# Mutants of a minibinder against cytochrome c

The target is cytochrome c from Gammaproteobacteria.

Target sequence: MARSHRFSLGALIGALFLAAGVSGTPAYAEGDASRGAVLANTCLGCHGIEGYRNAFPTYRVPRLGGQHAESLYLSLVEYAERRRSHATMYAQAATFSDQDKRDMAAFFAGAAELETGTPRSGPRVERGREKSAVCAACHGANGVSTNPEWPTLAGQHESYLFHSLRQYRSGERQNAIMAGQVMALSDEDMRDLAAFYAAQPGLVTTTPRRIAGR

Starting binder sequence: NRAREMLVQMLWNIFLALGAIVTLPLNQKKVKRDIREALDQTKDPEKIIKLLLKILKKHMDEGKIPESKKGRKENVLKLGEKGFKTYSGMMQ

Structure prediction before any mutation:
């Protein structure tokens, strides 16, 4: 069996590009972050302000900076298809094409890197850690997910996380896996889990300073 | 296969979270090897869960857990059993 150095690194790179470029169908998994930045201008009125809050129900709008593009895209689809309840997000998501959603998702995913550092501590955080083993399967031990379809939770606003867990339980946010996970959780369990993930470094608000870089 | 390796990753994430409760560092390659061996031994989820609990206990007994955390090993095993059972449908 003869091996030849004629299969250079350049040939492998070229083959990978050709395979990606000649698949025969449009790649909905790829988004254009530059086009997404233009489209996302209206999104930043809420998601670009640190600590911005919904008036009713009251919680902080989620941080999107550094989230997986696929997870962001799927969330927009869920809002548009009413599998996830929120009047403002439905109005936004329903007006955007599938490519628009992918472009905006790419923008937010690339707008910032996940924040690193020392987690905050506290009794609720430690109770949440003890309750988190089941969640870790998908979301990672500290809430940094390695599967693009499952959102990173680390650094997300505590009130948003608690609200989301309650929505899965009530059916206002539909997902069979997450509904099964939250079915046996008390409100106190949900508060402790929310505190744990919010205390982890990770997701960031996409403020003008972060988008502009340095 | 792809589904099997996703399950291995998910189970490793559970092990990593459990180790953090008792401040036990875990070696990813060694734990994943043990998980794969358990999944290869049988397709019965209940037997797989018992094997995973044996693996968890082995790593806790062999590892360096701070003295202040050693009293929590039994609770970690209970949490592990619950966590592994949650994904038993994927073990077939």

All structures and mutation effects here come from a predictive model, not from measurement.

## 1. Asn13→Met and Arg72→His

Against the parent sequence, the binder with Asn13→Met and Arg72→His loses heavily on predicted affinity. In the parent, Asn13 on helix 1 hydrogen-bonds to the backbone of target Ala136 and Ala137, while Arg72 on helix 4 forms a salt bridge with target Glu130. Methionine lacks the amide, and histidine is shorter than arginine and mostly uncharged. Either change could explain why the mutant has no reliable binding pose.

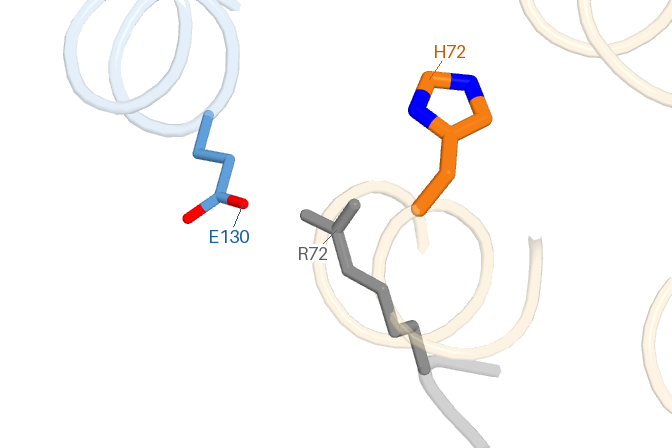
Arg72→His overlaid on the parent pose near target Glu130, with the old side chain gray, the new one orange and the target blue. These views use one predicted model apiece and draw its polar contacts as dashes; the text counts only contacts that most of the models share.

## 2. Ala17→Met

With Ala17→Met, the modelled association with the target seems to deteriorate sharply. Ala17 on helix 1 rests its methyl group against target Ala141. The mutant cannot be placed with confidence, possibly because a long side chain holds the helix away from the target.

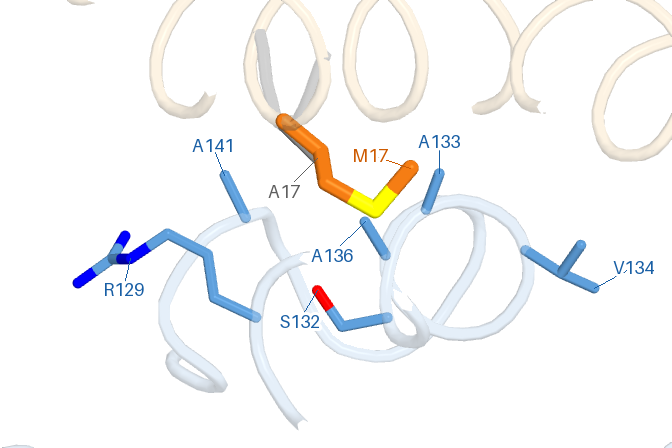
Ala17→Met overlaid on the parent pose, near target Ala133, Ala136 and Ala141.

## 3. Asn13→Val and Thr86→Leu

This mutant combines Asn13→Val and Thr86→Leu. It is predicted to bind far more weakly than the parent sequence. Valine cannot reproduce the hydrogen bonds from Asn13 to the target backbone, and leucine adds bulk where Thr86 on helix 4 already meets target Val134. No dependable pose emerges, and the two effects cannot be separated.

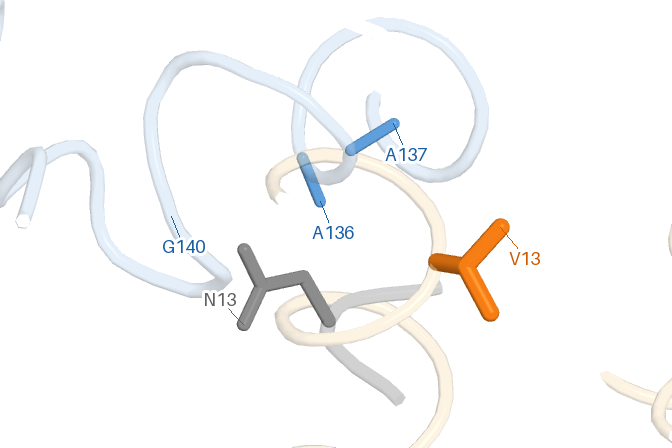
Asn13→Val overlaid on the parent pose, near target Ala136, Ala137 and Gly140.

## 4. Arg72→His and Thr86→Ile

The mutant with Arg72→His and Thr86→Ile falls far behind the parent sequence on computed affinity. Its placement is uncertain, but histidine probably gives up the salt bridge to target Glu130. Isoleucine keeps threonine's branching while replacing the hydroxyl with a larger, nonpolar group beside target Val134, which may also contribute.

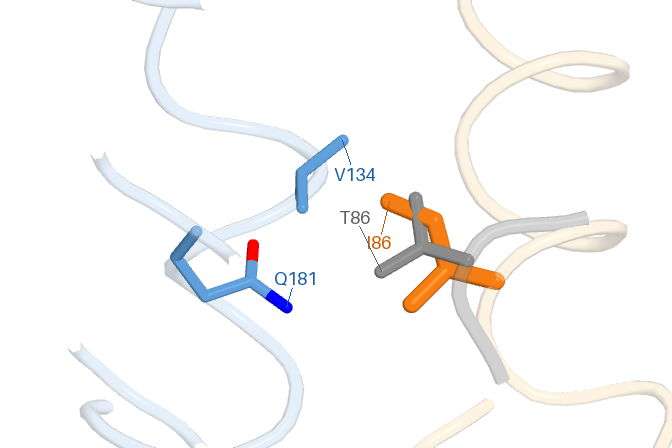
Thr86→Ile with target Val134 and Gln181.

## 5. Met10→Leu

With Met10→Leu, predicted association appears much poorer. Met10 on helix 1 lies against target Ala137 and Trp150. Leucine is also hydrophobic, yet the mutant finds no convincing pose. This suggests that the site depends on methionine's flexible, unbranched shape, or on the favorable contact that sulfur can make with an aromatic ring.

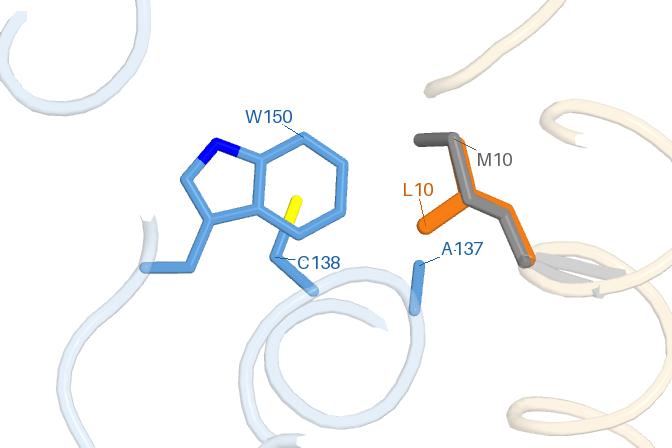
Met10→Leu overlaid on the parent pose, near target Ala137, Cys138 and Trp150.

## 6. Asn13→Phe and Lys82→Met

Next come Asn13→Phe and Lys82→Met. This binder is expected to bind much more weakly than the parent sequence. Lys82 on helix 4 only grazes target Val134, whereas Asn13 bonds directly to the target backbone. Replacing that small amide with a bulky ring is the likelier cause, although neither mutation is isolated and the pose is unresolved.

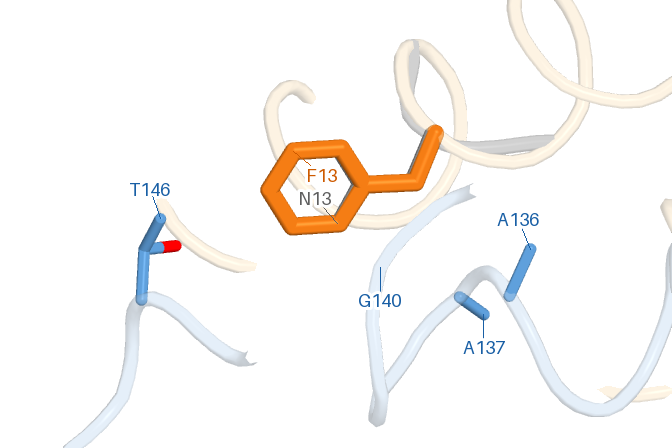
Asn13→Phe overlaid on the parent pose, near target Ala136, Ala137, Gly140 and Thr146.

## 7. Ala17→Tyr and Gly83→Trp

Against the parent sequence, the mutant with Ala17→Tyr and Gly83→Trp loses by a wide margin on modelled affinity. In the parent, Ala17 contacts target Ala141, and Gly83 on helix 4 just reaches target Val134. Large aromatic rings at these small positions plausibly crowd the interface, though there is no trustworthy pose to confirm it.

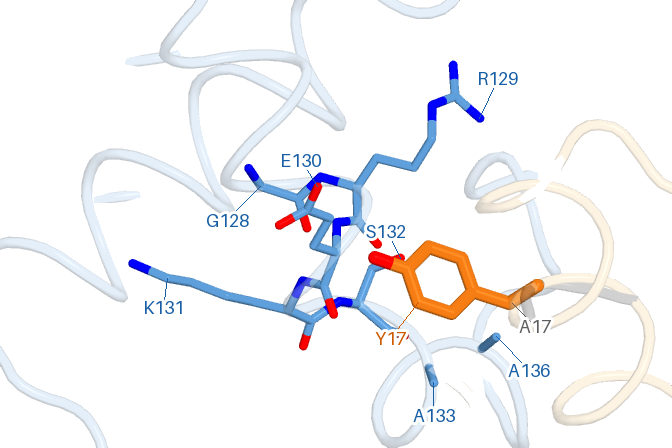
Ala17→Tyr overlaid on the parent pose, near target Arg129, Ser132, Ala133 and Ala136.

## 8. Ala17→Leu and Leu79→Lys

With Ala17→Leu and Leu79→Lys, computed association seems to weaken greatly. Leu79 on helix 4 brushes target Glu130, so a positive charge there is chemically reasonable. The mutant nevertheless lacks a well-defined pose. Given the result for Ala17→Met alone, extra bulk at position 17 is the stronger suspect.

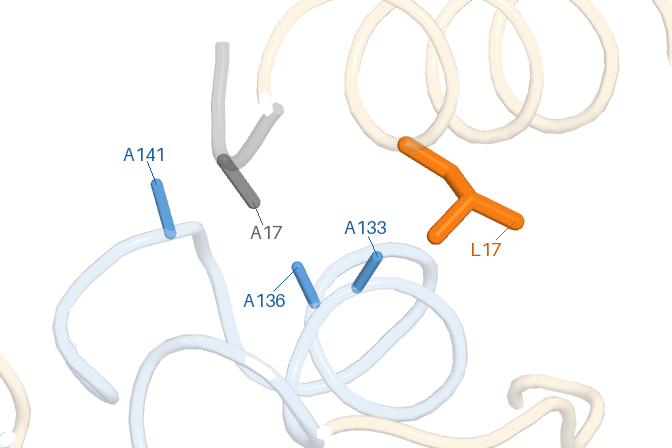
Ala17→Leu overlaid on the parent pose, near target Ala133, Ala136 and Ala141.

## 9. Met6→Arg and Ile14→Gln

Here the mutations are Met6→Arg and Ile14→Gln. Predicted binding is far weaker than for the parent sequence. On helix 1, Met6 leans on target Trp150, and Ile14 covers target Ala133 and Ala137. Charged or polar groups are costly to bury against such nonpolar surfaces, which may be why the mutant cannot be reliably positioned.

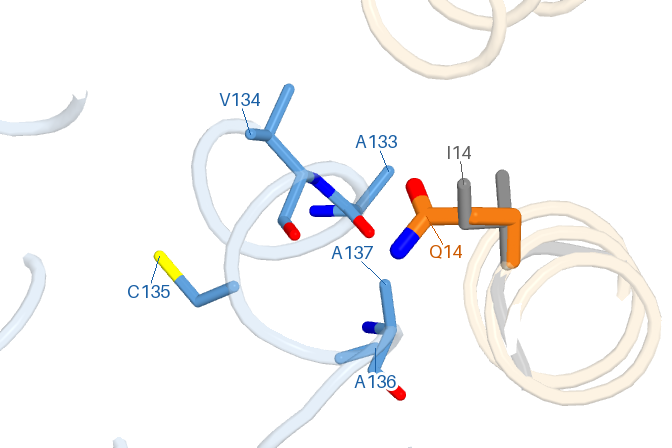
Ile14→Gln overlaid on the parent pose, near target Ala133, Val134 and Ala137.

## 10. Arg72→Lys and Lys82→Ile

Against the parent sequence, still the starting binder, the mutant with Arg72→Lys and Lys82→Ile wins by a wide margin on predicted affinity. Lys72 keeps the salt bridge to target Glu130, and Ile82 only skims target Val134, as the old lysine does. These essentially unchanged contacts do not explain the gain. Both mutations are carried forward into the new parent sequence.

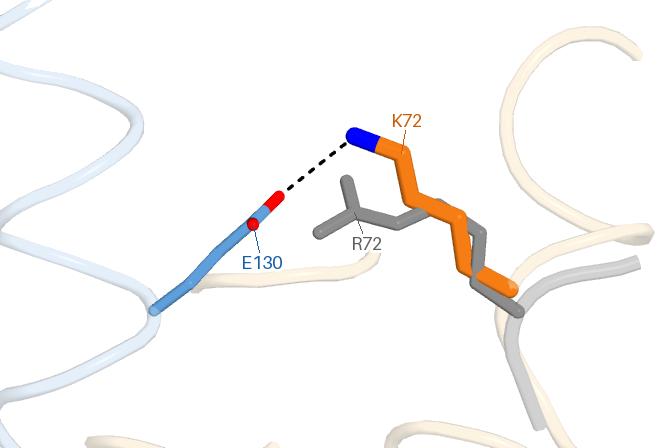
Arg72→Lys with target Glu130.

## 11. Ala17→Glu and Leu79→Val

With Ala17→Glu and Leu79→Val, modelled association appears to fall off steeply. Glutamate brings both bulk and charge to the close contact with target Ala141, while valine shortens a side chain that hardly reaches target Glu130. No clear pose results. The loss fits a need for a small residue at position 17, though Val79 may share the blame.

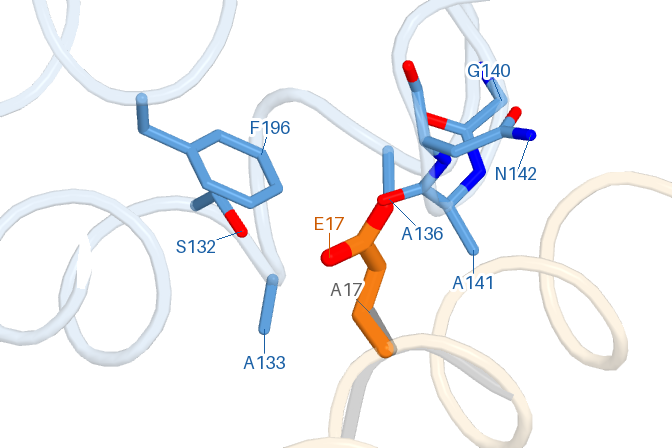
Ala17→Glu overlaid on the parent pose, near target Ala133, Ala136 and Ala141.

## 12. Leu16→Glu and Gly83→Val

This mutant pairs Leu16→Glu with Gly83→Val. It is predicted to bind more strongly than the parent sequence. Glu16 on helix 1 retains leucine's contact with target Ala141. Val83 settles against target Ala133 and Val134, where glycine offers almost nothing. Elsewhere, binder Ala17 gains contact with target Ala133 as binder Ile14 loses it, and binder Ile21 leaves target Arg129.

Filling the space at position 83 is a plausible source of the gain, but its effect is not isolated. Both mutations join the parent sequence.

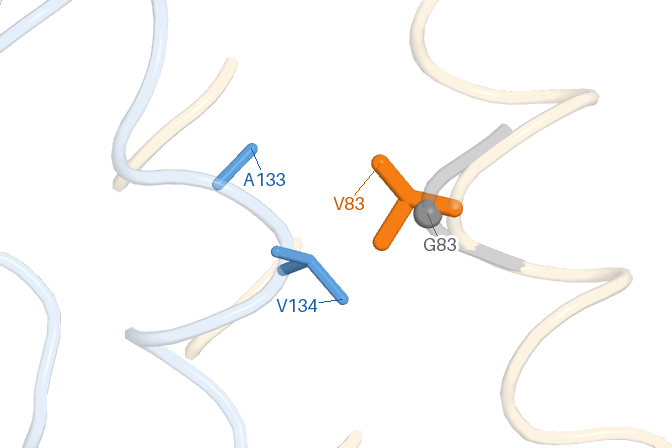
Gly83→Val with target Ala133 and Val134.

## 13. Glu16→Leu and Leu79→Val

The mutant with Glu16→Leu and Leu79→Val trails the parent sequence on computed affinity. The restored Leu16 still meets target Ala141, but Val79 loses leucine's light touch on target Glu130 and Ala133. The cost could come from that shorter reach, or from a benefit of Glu16 that the contacts do not reveal.

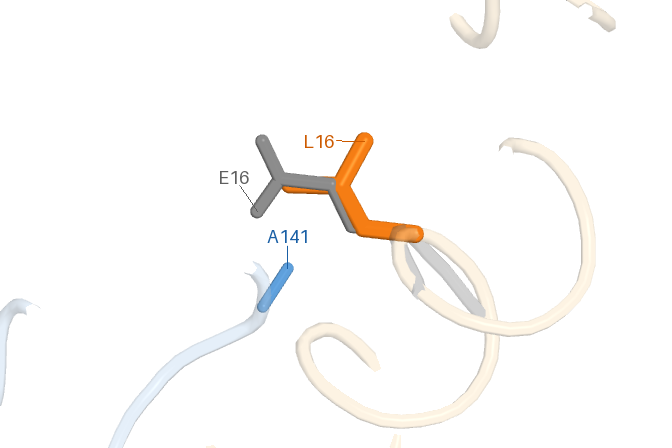
Glu16→Leu with target Ala141.

## 14. Met10→His

With Met10→His, predicted association seems to deteriorate severely. A rigid, polar ring replaces the pliable side chain that fits against target Ala137 and Trp150, and the binding pose becomes uncertain. Together with the leucine result, this suggests a site that is sensitive to shape and perhaps also to polarity.

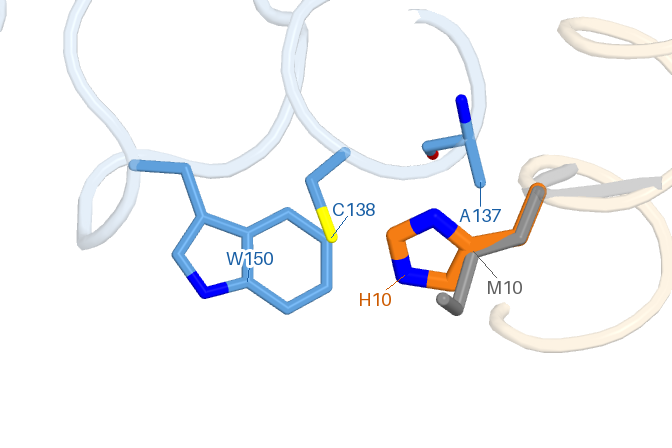
Met10→His overlaid on the parent pose, near target Ala137, Cys138 and Trp150.

## 15. Ile21→Ala and Leu79→Lys

Next are Ile21→Ala and Leu79→Lys. This binder is expected to bind about as strongly as the parent sequence. Trimming Ile21 on helix 1 removes its packing against target Glu130 and leaves only a glancing contact with target Arg129. Meanwhile, Lys79 gains a hydrogen bond to the backbone of target Glu130. The effects may cancel, or both may be small. Neither mutation is kept, but the tolerance of Lys79 here points again to Ala17→Leu as the problem in mutant 8.

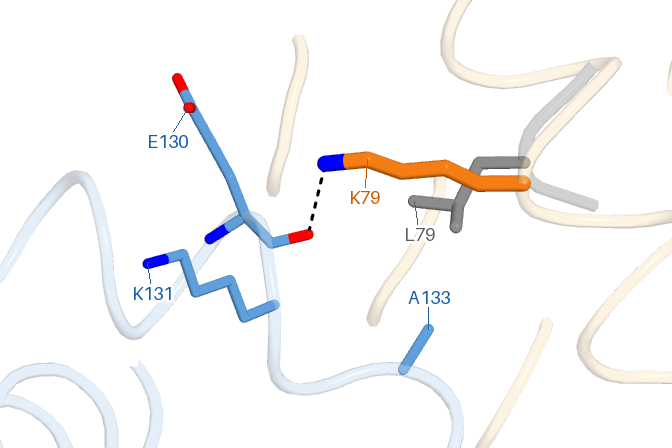
Leu79→Lys with target Glu130, Lys131 and Ala133.

## 16. Asn75→Lys

Against the parent sequence, the Asn75→Lys mutant wins on modelled affinity. Asn75 on helix 4 makes no lasting contact with the target, whereas the longer, positively charged lysine forms a salt bridge with target Glu130. Binder Ile21 also regains its contact with target Arg129. The new charge pairing is the likely reason for the gain, and Lys75 is carried forward.

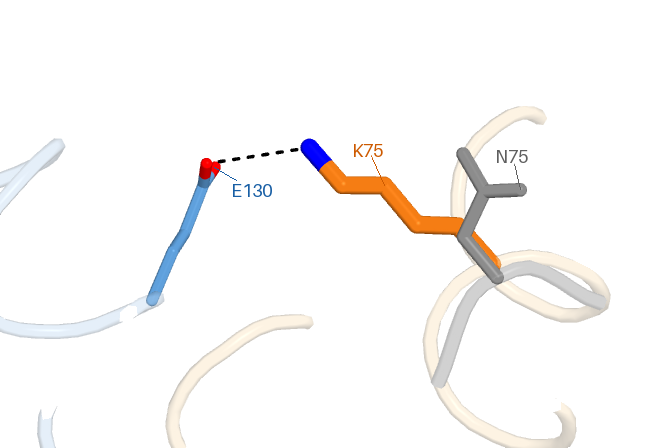
Asn75→Lys with target Glu130.

## 17. Gln9→His and Met10→Trp

With Gln9→His and Met10→Trp, computed association seems to worsen greatly. Gln9 on helix 1 makes only marginal contact with target Thr146, while Met10 is seated against target Ala137 and Trp150. The mutant has no credible pose. An oversized ring at position 10 is the likelier cause, in keeping with the other substitutions there, though His9 is not tested alone.

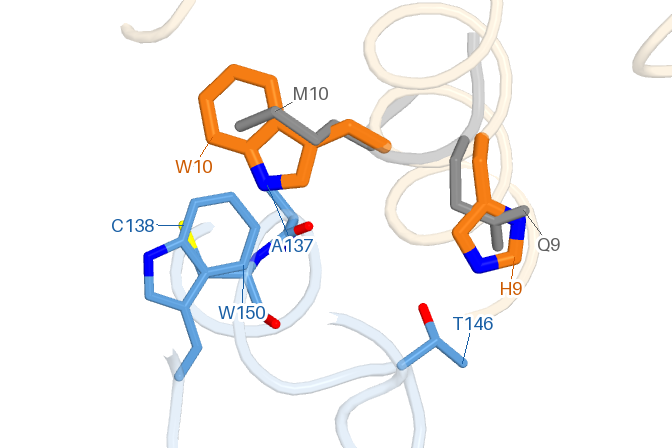
Met10→Trp and Gln9→His overlaid on the parent pose, near target Ala137, Cys138, Thr146 and Trp150.

## What this target wants from a binder

The best design is mutant 16, which carries Leu16→Glu, Arg72→Lys, Asn75→Lys, Lys82→Ile and Gly83→Val. Its interface is modelled with confidence, and its predicted binding is far stronger than that of the starting binder.

Final binder sequence: NRAREMLVQMLWNIFEALGAIVTLPLNQKKVKRDIREALDQTKDPEKIIKLLLKILKKHMDEGKIPESKKGKKEKVLKLGEIVFKTYSGMMQ

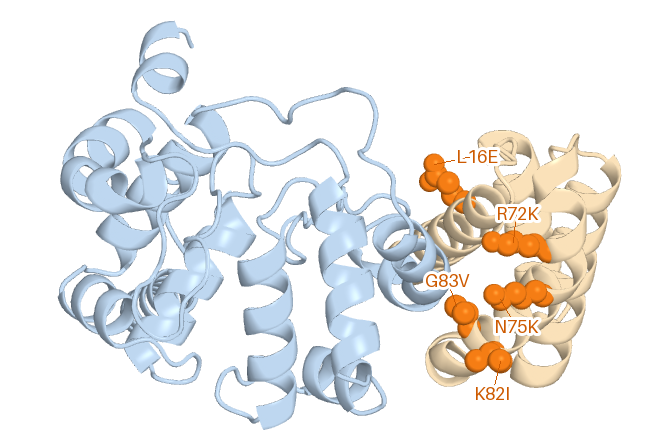
The whole final complex, with the target pale blue, the binder pale orange and the side chains that differ from the start as orange spheres.

On binder helix 1, the predictions favor a flexible methionine at position 10 against target Ala137 and Trp150, and a small alanine at 17 against target Ala133 and Ala141. Single mutations support both preferences. Asn13 supplies an amide for the target backbone and also appears important, although it is only ever replaced alongside another mutation. Met6, Ile14, Leu18 and Ile21 add nonpolar packing, and Glu16 lies against target Ala141.

On binder helix 4, the predictions favor long, positively charged side chains at 72 and 75, with both lysines pairing with target Glu130. Val83, Thr86 and Tyr87 gather around target Val134, and Tyr87, which is never varied, also hydrogen-bonds to its backbone. Lys72 with Ile82, and Glu16 with Val83, are supported only as pairs.

The predictions argue against replacing Met10, even with leucine, and against enlarging Ala17. Less directly, they disfavor removing the Asn13 amide, placing histidine at 72, shortening Leu79 to valine, and making positions 6 and 14 polar together.